# Tuning a minibinder against Mpet_1094

The target is the UPF0305 protein Mpet_1094 from Methanolacinia, or possibly one domain of it: MKASELFEAIKDDLSTISEYISLMKCIHETNSKDSATQSSILVEYDYAAYREIMNEACPNPDIVIESDRVEEFREALNRYFDEYAPGETDLRCYVTNISLYLVFIAKKPLHPPGIDVPDLKVIKGEDGHYYCSRKGKIFDGEPTLCRYCVCRPI

The starting design is a 72-residue minibinder with three helices: NEERKRIIDRIIELLKELREAVEKRGGSLEDKMIFAQFQFQFIHYVMFKGDPKQLKRFQKEIKEMIESLKKS

Folding the sequences together gives this model.
């Protein structure tokens, strides 16, 4: 599929959750005053991606994306939310579509560059590539959502 | 790993309790924002398979917030 086709589908899906978006906008407006917390950094990263999706043109719109990988990641996200946040329909829609955008269209990490907390460090290297301390970690042989992330291991 | 799974299961239950506490207080915008931030942190931490020690700290923070909301 073309990147532009996925981009329009993402935009359409995000348009169905306007009340949830209003909540995220309110959090963003509050955080602009004091945003040093780990939770605020995560929310701000996703909201910045949301604004890119809704307000900017699709980057590289004619690039071909492997539809099988898109559906694989979508299915992995669905299983993830079924287990860890069942019934959170708006949260699932928001995070899933932003994650699809970041991985396949924007080619950006799933988590904010510059985050540095005990379990998670994401950096942008001088080579222009992204690196993550959690990339390549395997727990019980279970496939993780990190396999889809653009980051390299640190 | 069994320890990590137990902590995660408890956090899922605590997030349900936090949502219930927000709703019982009337579901104010400020309280809903607090819940969403905890929920975002959890979703992304489990996605990374976060360290059990850090998940225990997060669990404690949720418990403290639930008690704070109930006392107001």
């Amino acid at each position: 599929m073309k990147a532009s086709e996925l981009f329009e589908a993402i935009k359409d899906d995000l348009s169905t959750i306007s009340e949830y978006i209003s909540l995220m906008k309110c959090i963003h407006e509050t955080n602009s005053k004091d945003s040093a917390t780990q939770s605020s950094i995560l929310v701000e990263y996703d909201y910045a991606a949301y604004r890119e999706i809704m307000n900017e043109a699709c980057p590289n719109p004619d690039i071909v994306i492997e539809s099988d990988r898109v559906e694989e990641f979508r299915e992995a996200l669905n299983r993830y939310f079924d287990e860890y946040a069942p019934g959170e329909t708006d949260l699932r829609c928001y995070v899933t579509n932003i994650s699809l955008y970041l991985v396949f269209i924007a080619k950006k990490p799933l988590h904010p560059p510059g985050i540095d907390v005990p379990d998670l460090k994401v950096i942008k290297g001088e080579d222009g590539h992204y690196y993550c301390s959690r990339k390549g970690k395997i727990f019980d042989g279970e496939p993780t959502l990190c396999r889809y992330c653009v980051c390299r291991p640190i | 790993n069994e320890e990590r799974k137990r902590i995660i299961d408890r956090i899922i239950e605590l997030l349900k309790e936090l949502r219930e506490a927000v709703e019982k207080r009337g579901g104010s915008l400020e309280d809903k924002m607090i819940f969403a931030q905890f929920q975002f942190q959890f979703i992304h931490y489990v996605m990374f398979k976060g360290d059990p020690k850090q998940l225990k700290r997060f669990q404690k923070e949720i418990k403290e917030m639930i008690e704070s909301l109930k006392k107001s």

The binder lays helix 2 across a largely hydrophobic site that includes target Val43, Tyr80, Phe81, Tyr84, Leu91 and Val95. Helix 1 also reaches target Tyr84, while the loop after helix 2 meets target loops carrying Asp119 and Arg134.

Every structure and binding outcome here is predicted by computation, and none is measured. Each step mutates the reference, meaning the best design so far. Residues belong to the binder unless marked as the target's.

## Helix 2 and the loops

Step 1. What happens with Asn1 to Ser at the N-terminus and Phe48 to Ser at the end of helix 2?

Result: Computed binding is about the same, and the starting design remains the reference. Ser1 loses contact with target Asp140. Ser48 gives up the ring's packing against target His111 and Arg134 but keeps target Leu120 and a backbone hydrogen bond to Arg134, which may cushion the loss.

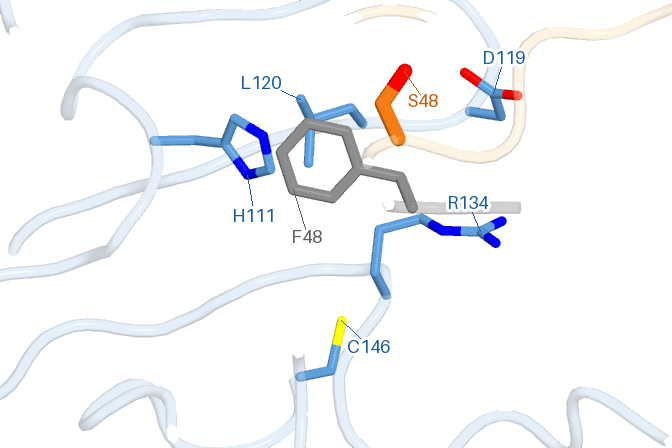
Phe48 to Ser near target His111, Leu120 and Arg134, with the old side chain in gray, the new one in orange and target residues in blue. Here and below, any dashes link polar atoms that lie close in one sampled model; the text follows the consensus of the predictions, so the two can differ.

Step 2. How do Ile43 to Leu in helix 2 and Asp51 to Gln in the following loop fare?

Result: The pair scores level with the reference and is not kept. Leu43 stays against target Tyr80 and Phe81 and trades target Tyr84 for Leu91, one hydrophobic neighbor for another. Gln51 removes a negative charge beside target Asp119, with no evident net benefit.

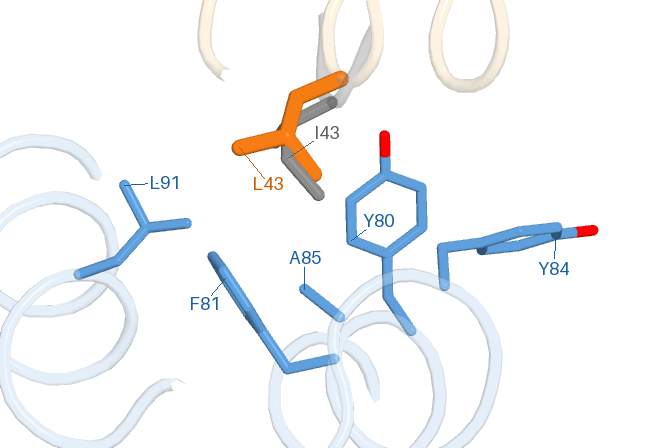
Ile43 to Leu among target Tyr80, Phe81, Tyr84 and Leu91.

Step 3. What about Leu29 to Ala, early in helix 2, with Asp51 to Ser?

Result: The calculation has no real preference, so the reference stands. Leu29 rests against target Cys26, whereas the shorter alanine only grazes target Leu23. Ser51 hydrogen bonds to target Asp119 without aspartate's repelling charge. These effects may be small or may cancel.

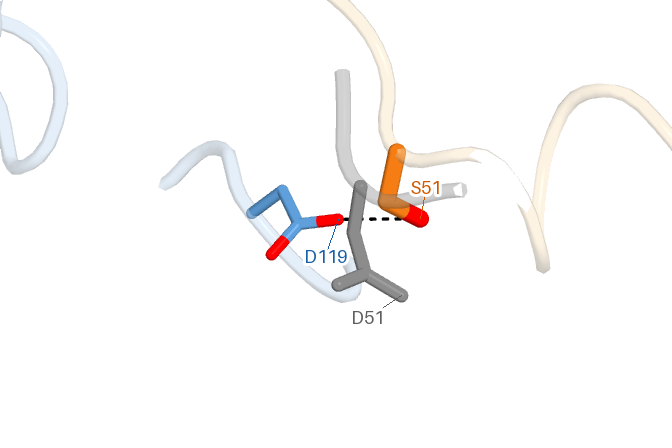
Asp51 to Ser beside target Asp119.

Step 4. What comes of Gln37 to Trp and Phe40 to Met, midway along helix 2?

Result: Computed binding holds steady, and neither is adopted. Trp37 keeps target Ile27 and adds Ser39. Met40 retains the ring's contacts with target Val43, Leu91, Tyr94 and Val95 but loses Met24 and Asp46. A flexible hydrophobic chain seems adequate here, at least alongside Trp37.

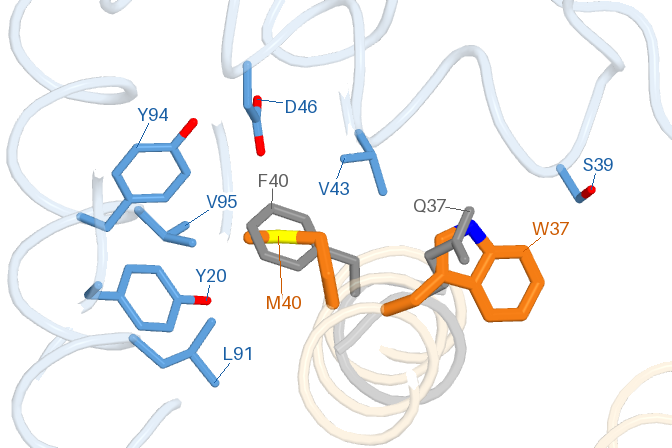
Phe40 to Met and Gln37 to Trp, with target Ser39, Val43, Leu91, Tyr94 and Val95.

Step 5. How does the design respond to Gly50 to Asp, in the loop after helix 2?

Result: Computed binding goes up, and this becomes the reference. Glycine, lacking a side chain, only brushes target Asp119, while Asp50 forms a salt bridge with target Arg134. That charge pairing probably explains the gain, though other contacts shift too. Phe48 picks up target Leu110 and Cys146, Ile43 leaves target Tyr80, and Tyr45 loses its packing with target Gln38.

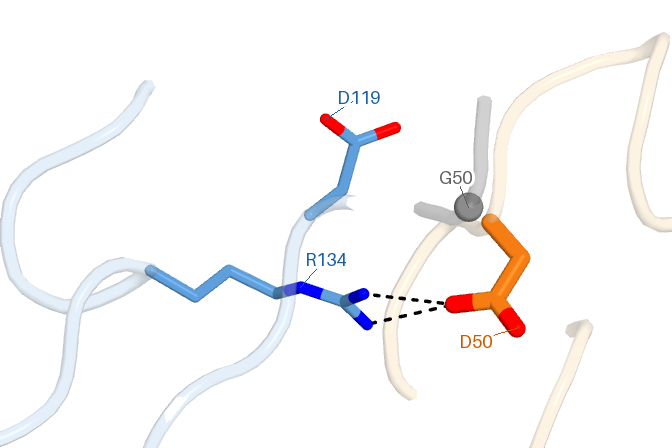
Gly50 to Asp with target Asp119 and Arg134.

## Around target Tyr80 and Tyr84

Step 6. What do Arg19 to His in helix 1 and Ile43 to Met in helix 2 do?

Result: The variant roughly ties with the reference and is set aside. His19 loses arginine's salt bridge to target Glu88. Met43 keeps target Phe81 and exchanges Leu91 for Tyr80, Tyr84 and Ala85, so broader packing may offset the missing bridge.

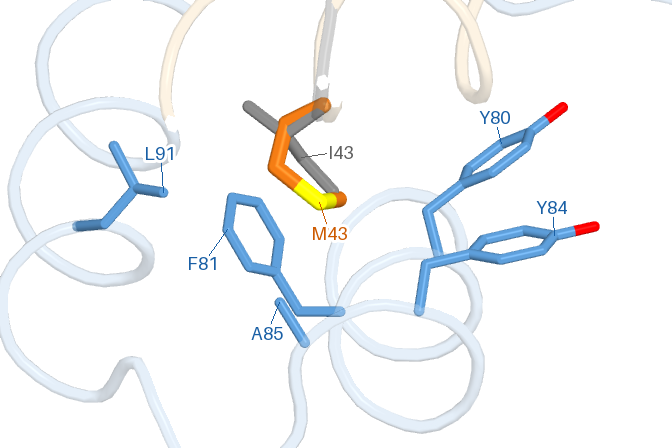
Ile43 to Met among target Tyr80, Phe81, Tyr84, Ala85 and Leu91.

Step 7. What is the effect of Ile12 to Pro in helix 1?

Result: It scores far below the reference and is dropped. Ile12 lies against target Tyr84, which proline hardly reaches. Proline also lacks the amide hydrogen that a helix uses for backbone bonding, so strain in helix 1 probably adds to the cost.

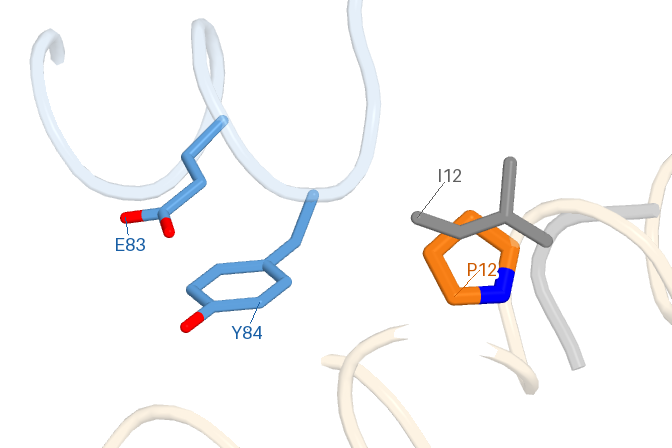
Ile12 to Pro beside target Glu83 and Tyr84.

Step 8. And Ile12 to Met, together with Asp51 to Pro in the loop?

Result: The calculation favors the pair, which joins Asp50 in the new reference. Met12 preserves the hydrophobic contact with target Tyr84. Pro51 makes only glancing contact with target Arg134, but it removes the like charge near target Asp119 and may stiffen the loop. Removing that charge brings no net gain in steps 2 and 3, and neither mutation here can be credited alone.

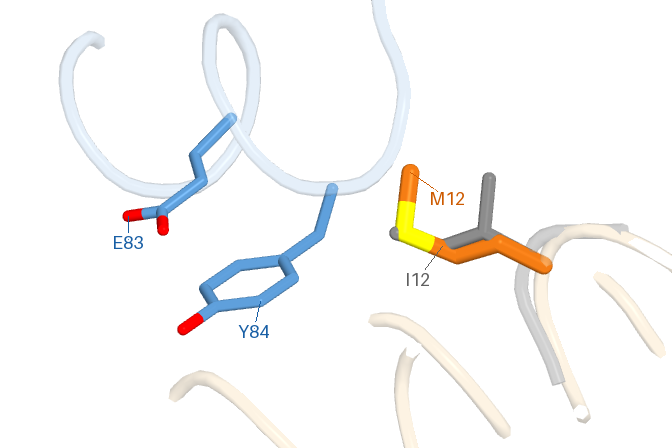
Ile12 to Met beside target Glu83 and Tyr84.

Step 9. Where do Met33 to Ile and Phe42 to Tyr, both in helix 2, lead?

Result: Computed binding goes down sharply, and both are discarded. The shorter, branched Ile33 holds target Cys26 and Ile27 but loses Leu23. Tyr42 stays against target Tyr84 and adds a hydrogen bond to its backbone. These modest changes do not explain so large a fall.

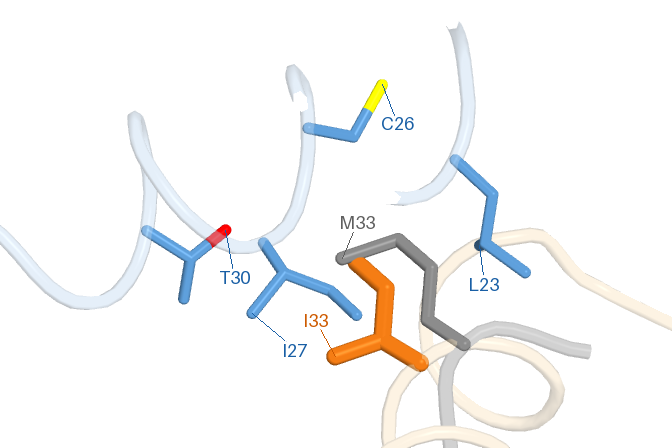
Met33 to Ile with target Leu23, Cys26, Ile27 and Thr30.

Step 10. How does Met47 to Glu, late in helix 2, compare?

Result: It is disfavored by the calculation, so Met47 stays. Methionine nestles among target Tyr80, Val95 and Leu145, and glutamate keeps only Tyr80. Phe40 and Phe48 lose some packing too. The likely cost is placing a charge, which prefers water, in hydrophobic surroundings.

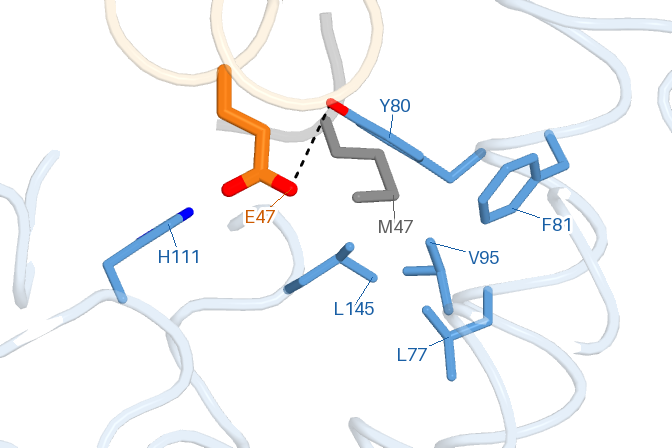
Met47 to Glu among target Tyr80, Val95, His111 and Leu145.

## The N-terminus and the target's loops

Step 11. Does Asn1 to Gly change anything?

Result: Computed binding is essentially unchanged, and Asn1 remains. Gly1 turns a faint contact with target Asp140 into a backbone hydrogen bond, which may be worth little at a mobile chain end.

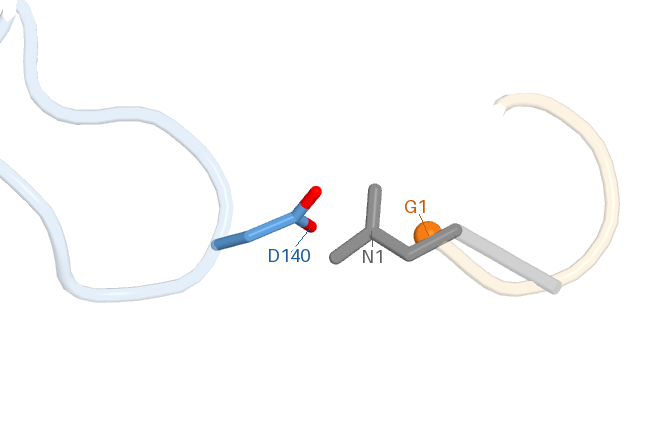
Asn1 to Gly beside target Asp140.

Step 12. What follows from Met12 to Gln in helix 1 and Phe48 to Val in helix 2?

Result: The pair scores below the reference and is not kept. Gln12 still contacts target Tyr84 and adds hydrogen bonds to the target backbone at Glu83 and Tyr84. Val48 keeps target His111 and Cys146 and gains Arg134, but loses Leu110 and Leu145. Lost hydrophobic packing may matter, yet Ser48 is tolerated in the earlier background of step 1, so the polar Gln12 could also be responsible.

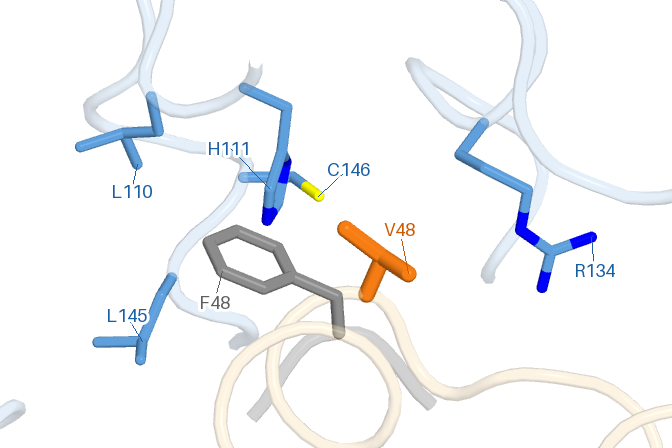
Phe48 to Val among target Leu110, His111, Arg134, Leu145 and Cys146.

Step 13. What does Asn1 to Ser do on its own?

Result: It comes out about even, leaving the reference in place. Like glycine, serine makes a backbone hydrogen bond to target Asp140, which asparagine only skims. The side chain here appears to matter little.

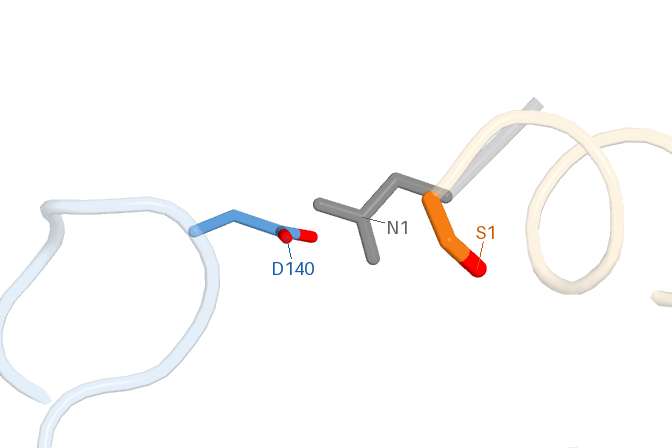
Asn1 to Ser beside target Asp140.

## The middle of helix 2

Step 14. How do Phe40 to Leu and His44 to Met perform together?

Result: Computed binding goes down, and neither is carried forward. Leu40 keeps target Val43, Leu91 and Tyr94 but loses Leu42, Asp46 and Val95. Met44 keeps target Leu42 and also loses Val95. Replacing both rings plausibly leaves this hollow underfilled, though their shares cannot be separated.

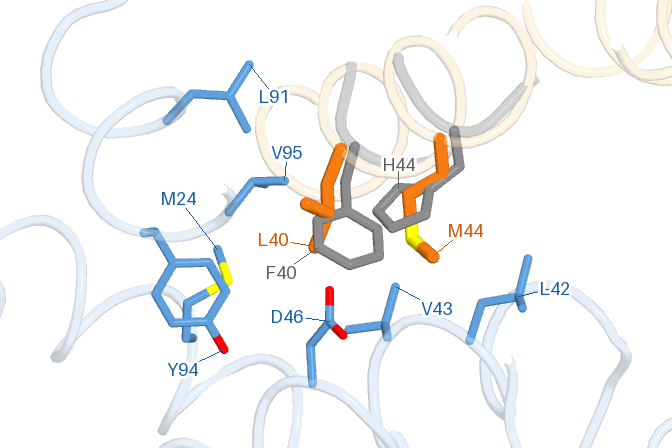
Phe40 to Leu and His44 to Met, with target Leu42, Val43, Asp46, Leu91, Tyr94 and Val95.

Step 15. What about Phe42 to Tyr combined with Ile43 to Pro?

Result: The calculation strongly disfavors the pair, and the reference holds. Tyr42 again bonds to the backbone of target Tyr84, and it also meets target Ala85. Pro43 keeps target Phe81 and Leu91 and adds Tyr80, so lost packing at these positions is no explanation. Proline may distort helix 2, but Tyr42 is also present in the fall at step 9.

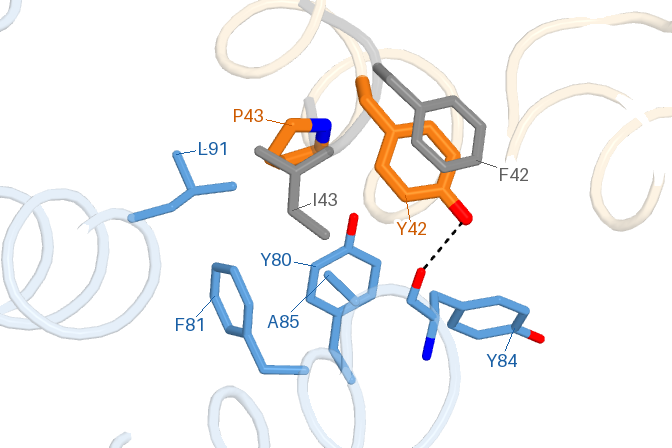
Ile43 to Pro and Phe42 to Tyr, with target Tyr80, Phe81, Tyr84, Ala85 and Leu91.

Step 16. What if Phe42 to Tyr comes with Gln37 to Ser?

Result: This variant scores far below the reference and is dropped. The short Ser37 nearly loses glutamine's contact with target Ile27, while Tyr42 makes the same bond to target Tyr84. Tyrosine is the common suspect in steps 9, 15 and 16, although it is never tested alone. Its hydroxyl may cost more to strip of water than the bond repays.

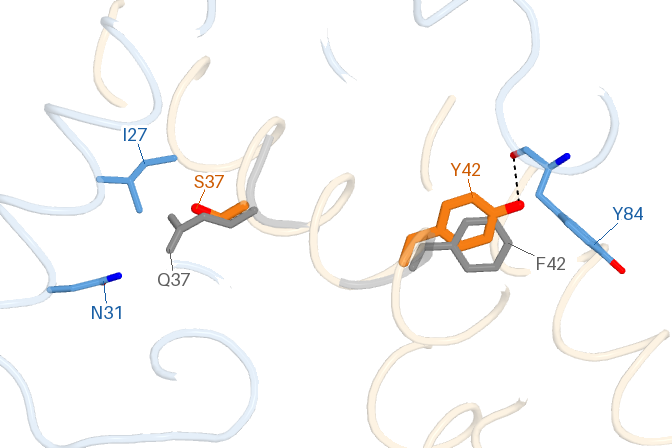
Phe42 to Tyr and Gln37 to Ser, with target Ile27, Asn31 and Tyr84.

## The charged rim

Step 17. What is the outcome of Gln39 to Lys in helix 2?

Result: Computed binding hardly moves, and Gln39 stays. Lysine forms a salt bridge with target Glu88 but gives up glutamine's contact with target Leu91. Arg19 already pairs with that glutamate in the reference, so another positive charge may add little.

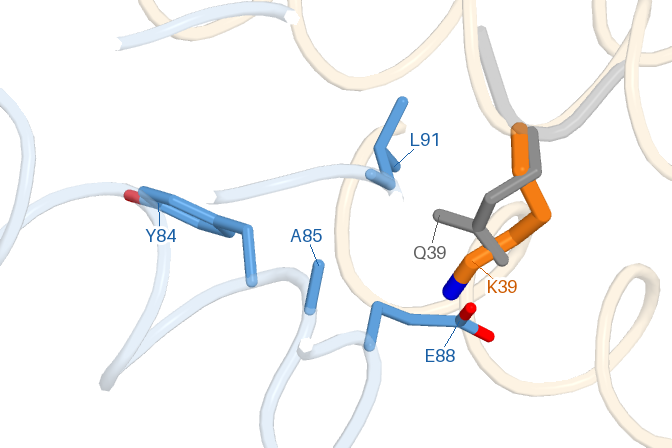
Gln39 to Lys near target Tyr84, Glu88 and Leu91.

Step 18. How do Arg19 to Glu in helix 1 and Asp50 to Glu in the loop fare?

Result: They score on a par with the reference and are not adopted. Glu19 replaces the salt bridge to target Glu88 with a like charge, while Glu50 preserves the bridge to target Arg134. A new bridge from Lys49 to target Glu142 may compensate, or Arg19 may contribute little, which would also fit step 6.

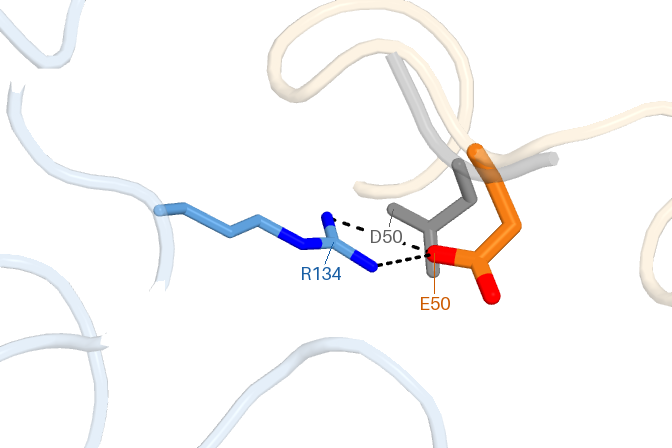
Asp50 to Glu beside target Arg134.

## The whole interface

The best design is the reference from step 8, carrying Ile12 to Met, Gly50 to Asp and Asp51 to Pro. It scores above the starting design, and its interface is predicted with confidence.

Its sequence is: NEERKRIIDRIMELLKELREAVEKRGGSLEDKMIFAQFQFQFIHYVMFKDPPKQLKRFQKEIKEMIESLKKS

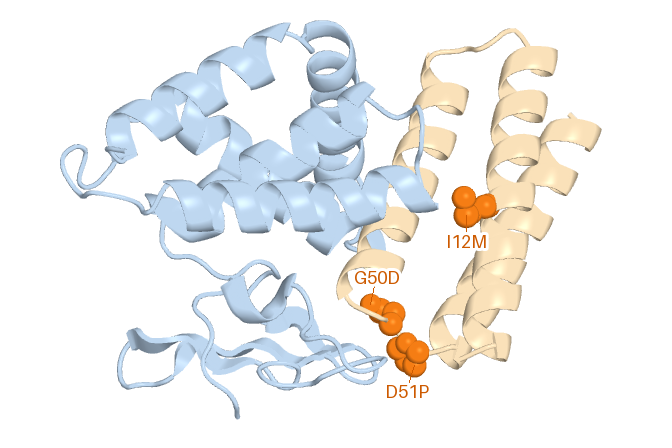
The final complex, with the target in pale blue, the binder in pale orange and side chains that differ from the start as orange spheres.

The predictions favor a bulky, largely hydrophobic face on helix 2. Phe40 and His44 fill the area around target Leu42 and Val95, Ile43 meets target Phe81 and Leu91, and Met47 and Phe48 reach target Leu145. Target Tyr84 is surrounded by Ile8, Met12, Phe42 and Val46. In paired mutations, Met is tolerated at position 40, and Leu or Met at 43.

At the rim, the calculation favors an acidic residue at position 50 facing target Arg134. Asp there is the only gain traced to a single mutation, and Glu keeps the bridge. Met12 and Pro51 are favored as a pair, while positions 1 and 19 appear permissive.

The predictions argue against proline within the helices, a negative charge at 47 and, probably, tyrosine at 42. They also disfavor Leu40 with Met44, and Gln12 with Val48. Extra hydrogen bonds do not reliably raise computed binding, so the favored approach is to preserve the hydrophobic center and pair a negative charge with target Arg134.